Q: The target is ADP-ribose pyrophosphatase from Beggiatoa, with this sequence: MSRDSFYAQSGVIPFIRQAEEFRIVLITASNRRQRWIVPKGNVEKYLTPIESAAKEAREEAGVLGYIYPKQVGEYQYPKWGGICHVQLFLLEVEQLLTIWDEHKARSRRLVTLTEAYHLLDIPEVKNIVLQLPSLLADMITL

The starting binder is a nanobody: EVQLVESGGGLVQAGGSLRLSCVASGIKSKRFGYAWYRQPPGNERDWVATIINKSIEYADSVKGRFTVSRDNAKNTLYLQMNSLEPEDTATYYCWDLRHQIWGQGTLVTVSS

The two are predicted to dock like this:
């Protein structure tokens, strides 16, 4: 196989629960401002995937909150002559920052589950969005 | 304002035990997300353990020797360190995943 390098990445699907509805926090990609994505990045040296995903959520999307520890999905894509492997977690937003690290570089939108499904282009992420209510029901620890 | 204060560090001989505490103030939620890190002298911080509610993970170098626990009534996180080795010498920090703040650290010195 010609691809010997693997790059660990992690990210979150940040959601807000309002009564019986959900909103998803999306951001624009840094290189294409009209492409909507969830926050993700390389797992930094000495951080776990969860801690790295939390840090990317703060830096890219200006969100703080509770990360559910169970991984909800993963996907791979080619980049840098190798393979990026992305682990995905749910983050329940507790705070939306009005000024954050990448505020000037990215737009941020709160959208419904249906809107998120149509705006996102990664099939694994779209599937998690569709299943969000049932995924959360399985994770609630009374 | 959320604040973290570590304590319990000190000098201990190899093979000994020590329990660190991290007291959190300003917390308004029952959700619990913290990590322990350590910074050996002259080196970068290293991850030690993470607790998110009942989910706990440990770095390989400390598995079986270190145990994380909590006292919800006191908003306190503990790190029980057993079978200490000189390589465990470091300043230990707690980290709040939800608010992304560090404590000021507590020094542990393990003598041979």
């Amino acid at each position: 196989m010609s691809r010997d390098s693997f790059y660990a990445q992690s990210g979150v699907i940040p959601f807000i629960r309002q009564a019986e509805e959900f909103r998803i926090v999306l951001i624009t990609a840094s290189n294409r401002r009209q492409r909507w994505i969830v926050p993700k990045g390389n797992v930094e040296k000495y951080l776990t995937p969860i801690e790295s995903a939390a840090k990317e959520a703060r830096e890219e999307a200006g969100v703080l909150g509770y990360i559910y520890p169970k991984q909800v999905g993963e996907y791979q894509y080619p980049k840098w002559g190798g393979i990026c492997h992305v682990q995905l977690f749910l983050l329940e937003v507790e705070q939306l920052l009005t000024i954050w690290d990448e505020h000037k570089a990215r737009s941020r939108r709160l959208v419904t589950l249906t809107e998120a499904y149509h705006l996102l282009d990664i099939p694994e992420v779209k599937n998690i969005v569709l299943q969000l209510p049932s995924l959360l029901a399985d994770m609630i620890t009374l | 304002e959320v604040q973290l204060v570590e304590s319990g560090g000190g000098l201990v001989q190899a093979g000994g035990s020590l329990r660190l505490s991290c007291v959190a103030s300003g917390i308004k939620s029952k959700r619990f997300g913290y990590a322990w890190y350590r910074q050996p002298p002259g080196n970068e911080r290293d991850w030690v353990a993470t607790i998110i509610n009942k989910s706990i993970e440990y770095a390989d170098s400390v598995k079986g020797r270190f145990t994380v626990s909590r006292d919800n009534a006191k908003n306190t996180l503990y790190l029980q360190m057993n079978s200490l080795e000189p390589e465990d010498t470091a300043t230990y920090y707690c980290w709040d995943l939800r608010h992304q703040i560090w404590g000021q650290g507590t020094l542990v010195t393990v003598s041979s």

Where does it sit?

A: On a helix bearing target Glu51, Ala54 and Arg58, strands bearing Tyr66, Glu92 and Glu94, and nearby loops. Numbering is sequential along each chain. The structures, and every verdict on binding, are computed rather than measured. Each candidate is built from and compared with the reference, the best design so far.

Q: What about T50N+I52L+N53E? Binder Thr50 and Asn53 hydrogen-bond to target Glu51 and Tyr66 respectively, while Ile52 rests against target Ile50, Tyr66 and Pro69.

A: This candidate is expected to be a much weaker binder. It has no reliable placement on the target, so the responsible substitution is unclear.

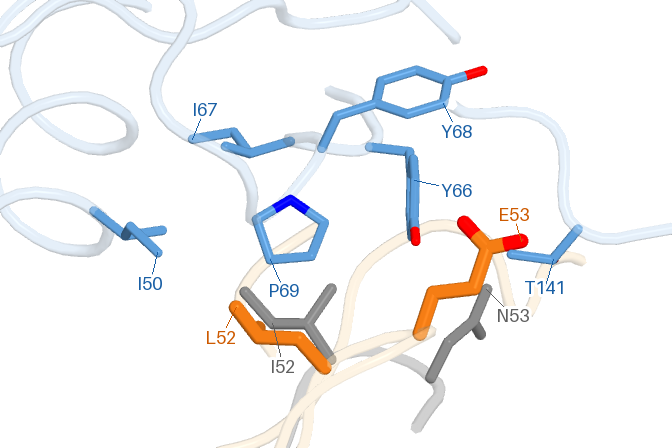
I52L+N53E overlaid on the reference pose near target Ile50, Tyr66 and Pro69, with old side chains gray, new ones orange and target residues blue. The close-ups each come from a single predicted structure, whose polar contacts are dashed; some don't hold up in repeat predictions, and the text doesn't count them.

Q: And L97E+Q100R? Binder Leu97 touches target Glu51; binder Gln100 touches target Leu64 and hydrogen-bonds to Arg58 and the Ala54 backbone.

A: A far weaker binder is expected, with no dependable pose. Repulsion is plausible, since glutamate would approach target Glu51 and arginine target Arg58.

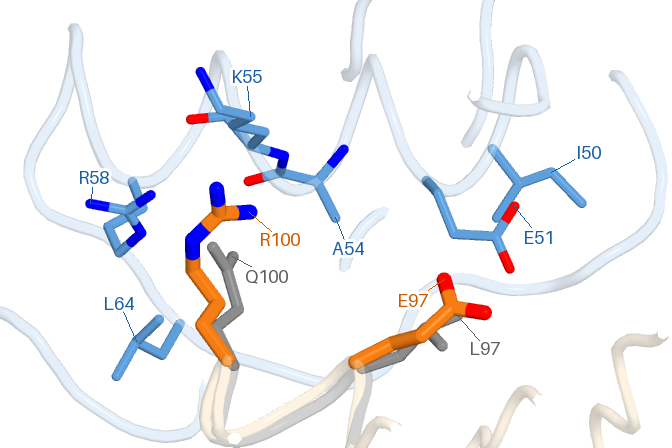
L97E+Q100R on the reference pose, near target Glu51 and Arg58.

Q: How does N53D+S55N+R98Q fare? Binder Asn53 bonds to target Tyr66, Ser55 touches target Pro69, and Arg98 lies along target Gly65 and Tyr66, forming a salt bridge with Glu94.

A: It is expected to be a stronger binder and becomes the reference. Binder Asp53 and Asn55 preserve the earlier contacts. Gln98 keeps its packing and hydrogen-bonds to target Glu94, as binder Ser29 now does. These bonds may offset the lost salt bridge, but no single substitution can be credited.

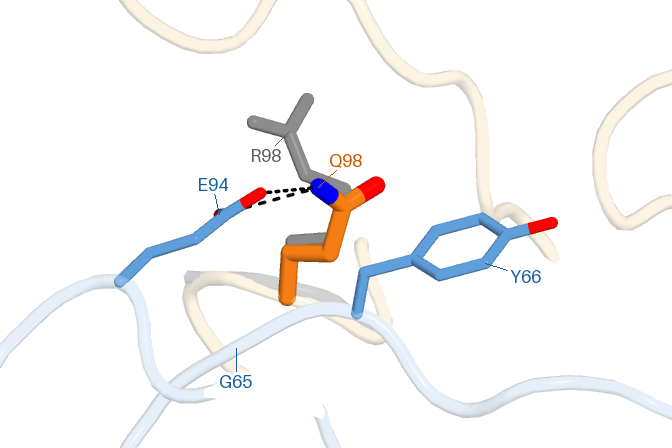
R98Q with target Gly65, Tyr66 and Glu94.

Q: What of I52S+D53Y, where both binder residues lean on target Tyr66?

A: The expectation is a much weaker binder, of uncertain placement. Serine probably gives up isoleucine's hydrophobic packing, and tyrosine may be too bulky to replace aspartate.

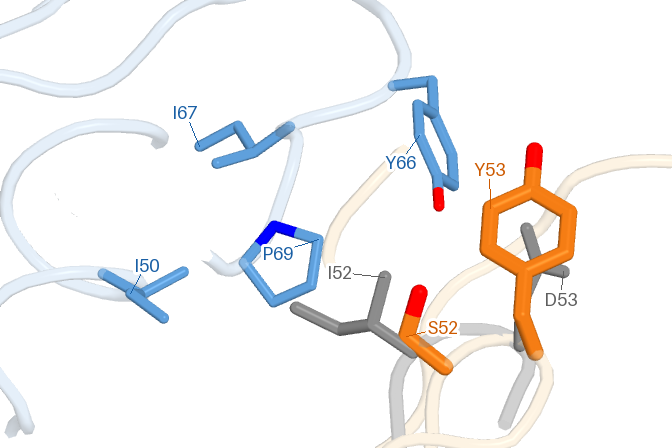
I52S+D53Y on the reference pose, near target Ile50, Tyr66 and Pro69.

Q: And S29R+D53E+L97F? The existing residues meet target Glu94, Tyr66 and Glu51, respectively.

A: It is expected to be a far weaker binder. Its contacts cannot be assigned, but every substitution enlarges a side chain at the interface, so crowding is possible.

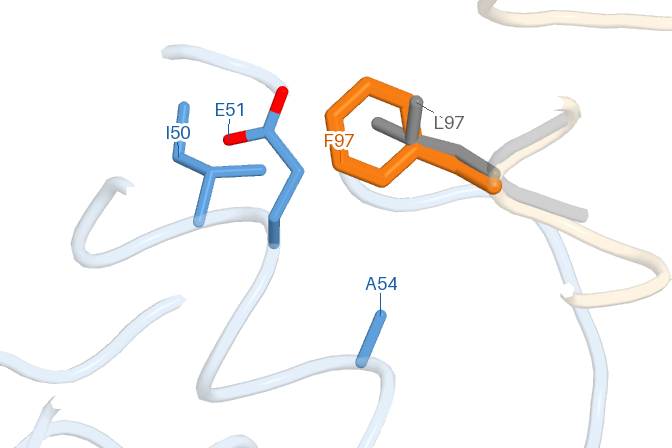
L97F on the reference pose, near target Ile50, Glu51 and Ala54.

Q: What happens with R31K+K54R+L97V? Binder Arg31 lies against target Tyr66, hydrogen-bonds to Tyr68 and pairs with Glu92. Binder Lys54 has no steady partner, and Leu97 touches target Glu51.

A: A much weaker binder is predicted. Binder Lys31 retains target Tyr66 and Tyr68 but loses the Glu92 salt bridge. In the binder, Arg54 stays unengaged, Val97 still touches target Glu51, and Gln100 loses target Leu64. Arginine's broad, branched tip may link partners that lysine cannot, though the other substitutions could contribute.

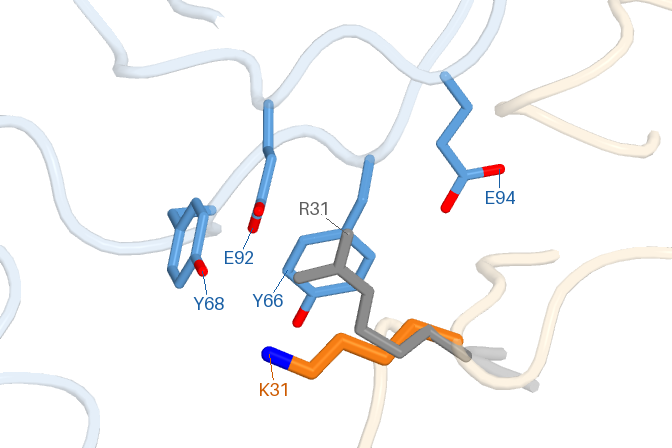
R31K with target Tyr66, Tyr68, Glu92 and Glu94.

Q: And R31K+Q100E? Binder Arg31 pairs with target Glu92, and Gln100 bonds to target Arg58 and the Ala54 backbone.

A: This is expected to be a far weaker binder, without a trustworthy pose. Glutamate might attract target Arg58, but it cannot donate a hydrogen bond to a backbone carbonyl as glutamine can. The lysine could also account for the loss.

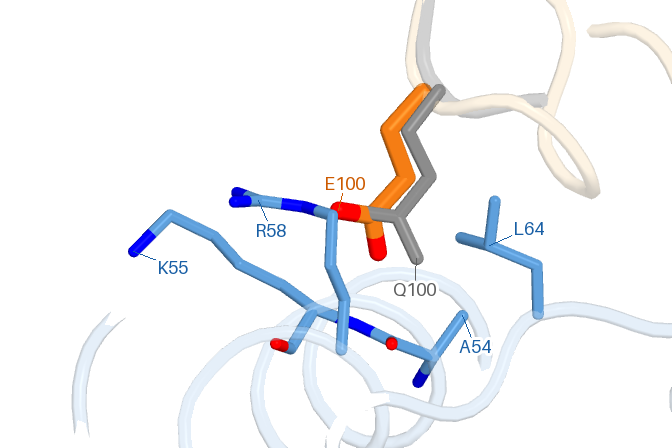
Q100E on the reference pose, near target Ala54, Arg58 and Leu64.

Q: What about S29A+A35H+W95N? Binder Ser29 bonds to target Glu94, while Trp95 presses on target Glu51 and binder Ala35 just grazes it.

A: The candidate is expected to be a much weaker binder, and its position is unresolved. Losing the serine hydroxyl and tryptophan's broad surface may matter, as may squeezing in histidine.

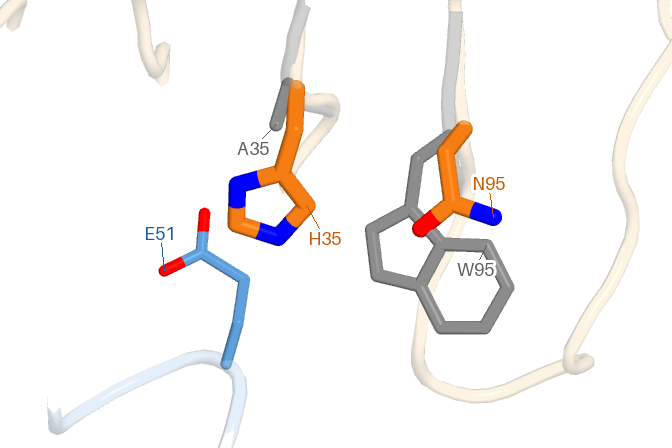
A35H+W95N on the reference pose, near target Glu51.

Q: How about R31N+A35P? Binder Arg31 spans target Tyr66, Tyr68 and Glu92; binder Ala35 brushes target Glu51.

A: A far weaker binder is expected, with no settled placement. Asparagine is probably too short for that span, and proline may distort the nanobody's backbone.

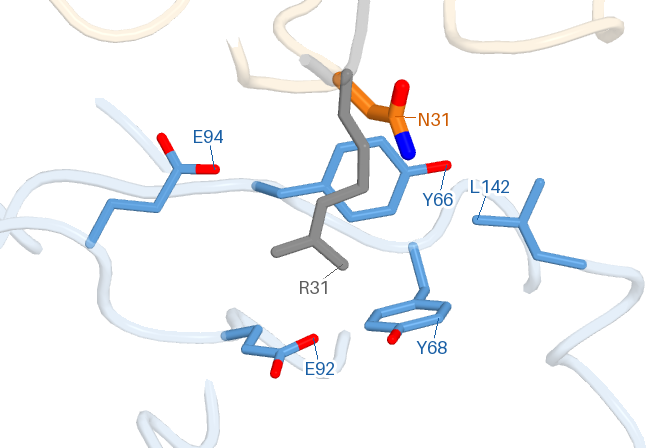
R31N on the reference pose, near target Tyr66, Tyr68 and Glu92.

Q: And A35T+K54G? Binder Ala35 hardly reaches target Glu51, and binder Lys54 makes no lasting contact.

A: This one is expected to be a stronger binder, and both substitutions enter the reference. Binder Thr35 packs against target Glu51 and hydrogen-bonds to it, while binder Gly54 remains unengaged. Binder Leu97 gains target Ala54, although Ser29 loses target Glu94 and binder Tyr37 loses target Tyr46. Threonine's small hydroxyl-bearing side chain plausibly suits the carboxylate, but glycine may also help the loop turn.

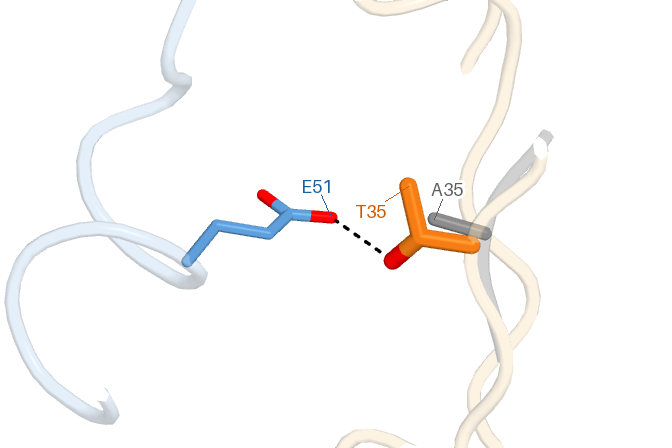
A35T with target Glu51.

Q: What does D53E+N55L do? Binder Asp53 bonds to target Tyr66, and Asn55 rests on target Pro69.

A: It is expected to be a weaker binder. Binder Glu53 only skims target Tyr66 and Pro69, without the hydrogen bond. Binder Leu55 keeps the proline contact, and Ser29 regains target Glu94. Glutamate's extra carbon may carry its carboxylate out of position.

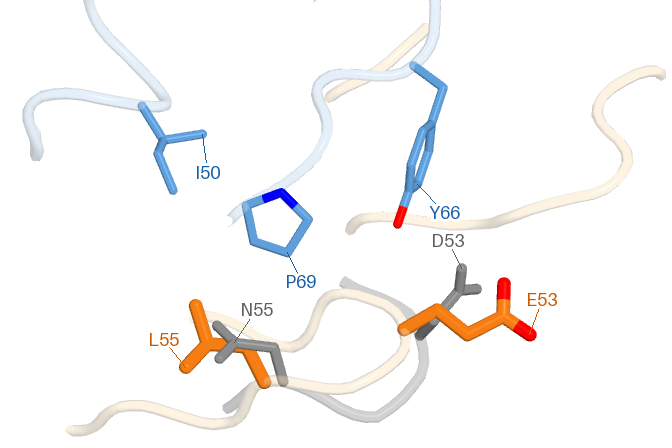
D53E+N55L with target Ile50, Tyr66 and Pro69.

Q: And R31Y+L97E? Binder Arg31 now pairs with target Glu92 and Glu94, while binder Leu97 touches target Glu51 and Ala54.

A: The prediction is a much weaker binder, lacking a reliable pose. Removing a positive charge and adding a negative one probably suits these acidic patches poorly.

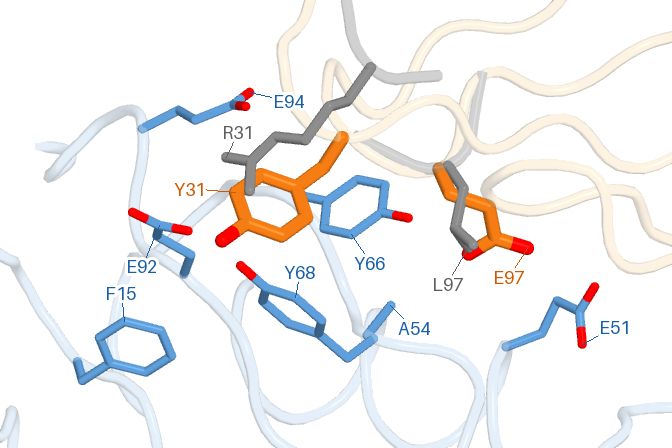
R31Y+L97E on the reference pose, near target Glu51, Glu92 and Glu94.

Q: What about T35R+I52L? Binder Thr35 bonds to target Glu51, and Ile52 nestles among target Ile50, Tyr66 and Pro69.

A: It is expected to be a far weaker binder, with uncertain contacts. Arginine may not fit despite its complementary charge, and leucine's different branching may spoil the packing.

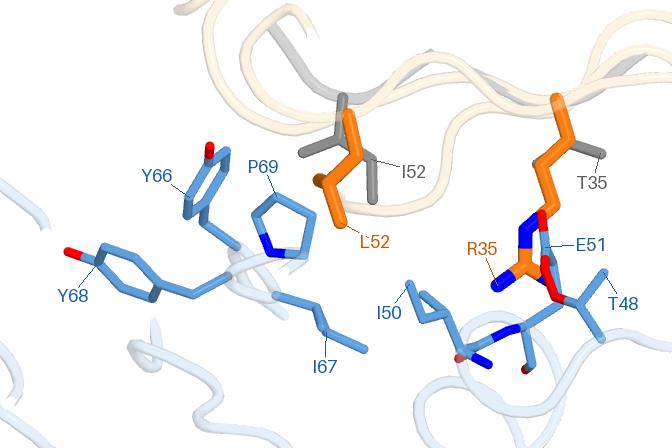
T35R+I52L on the reference pose, near target Ile50, Glu51, Tyr66 and Pro69.

Q: How does R31N+D53N fare? Both binder residues touch target Tyr66, and the arginine also reaches target Glu92 and Glu94.

A: A much weaker binder is expected, and no clear pose emerges. The starting design accommodates Asn53, so suspicion falls mainly on losing arginine's reach and charge.

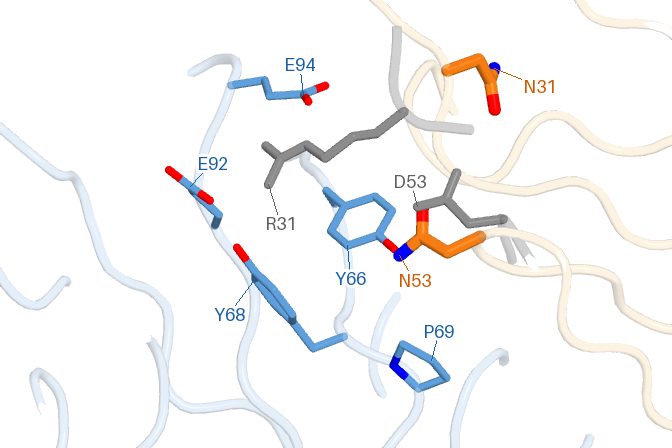
R31N+D53N on the reference pose, near target Tyr66, Glu92 and Glu94.

Q: And R31I+T35R+I52R? Binder Arg31 and Ile52 both lie against target Tyr66, while Thr35 bonds to target Glu51.

A: This candidate is expected to be a far weaker binder and cannot be placed with confidence. Isoleucine cannot form Arg31's salt bridges, and the new arginines may crowd the interface.

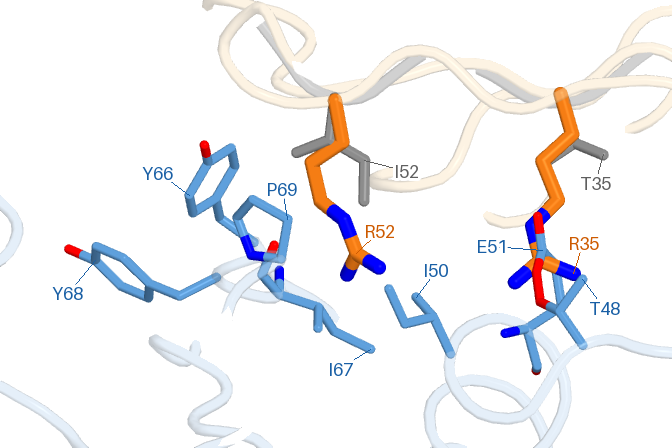
T35R+I52R on the reference pose, near target Ile50, Glu51 and Tyr66.

Q: What of E57K+Q100I? Binder Glu57 has no steady partner; Gln100 bonds to target Ala54 and Arg58 and touches Leu64.

A: It is expected to be a stronger binder and becomes the reference. Binder Ile100 gives up the hydrogen bonds and packs against target Ala54, Arg58 and Leu64. Binder Arg45 gains target Tyr46, and binder Trp95 gains target Leu47 and Lys55. The patch beneath Ile100 may prefer hydrophobic packing. Binder Lys57 has no steady contact, though its charge reversal could help at a distance.

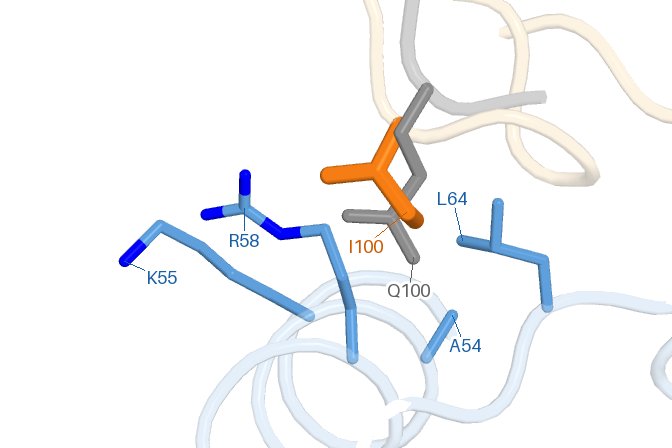
Q100I with target Ala54, Lys55, Arg58 and Leu64.

Q: Which design comes out best overall?

A: The one carrying A35T+N53D+K54G+S55N+E57K+R98Q+Q100I. It is expected to be a much stronger binder than the start, and its interface is modelled with confidence.

Its sequence is: EVQLVESGGGLVQAGGSLRLSCVASGIKSKRFGYTWYRQPPGNERDWVATIIDGNIKYADSVKGRFTVSRDNAKNTLYLQMNSLEPEDTATYYCWDLQHIIWGQGTLVTVSS

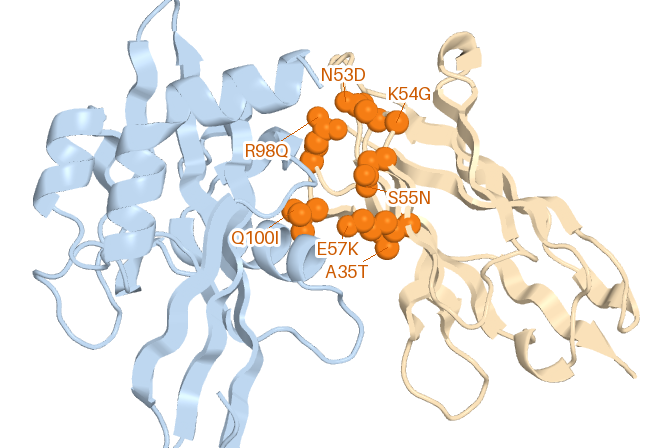
The final complex, with the target pale blue, the binder pale orange and side chains that differ from the start as orange spheres.

Q: What does this target want from a binder?

A: Around target Tyr66, the predictions favor arginine at binder position 31 to reach target Glu92 and Glu94, isoleucine at binder 52 for hydrophobic packing, and a short hydrogen-bonding residue at 53. Binder Gln98 adds bonds to target Glu94 and, backbone to backbone, Gly65.

Along the helix, they favor small hydroxyl side chains at binder 35 and 50 to bond with target Glu51, and hydrophobic ones at binder 95, 97 and 100.

They disfavor candidates that replace binder Arg31 or Ile52, put bulk at 35 or 53, or bring like charges toward target Glu51 or Arg58. Because the substitutions always come in groups, each individual preference remains an inference.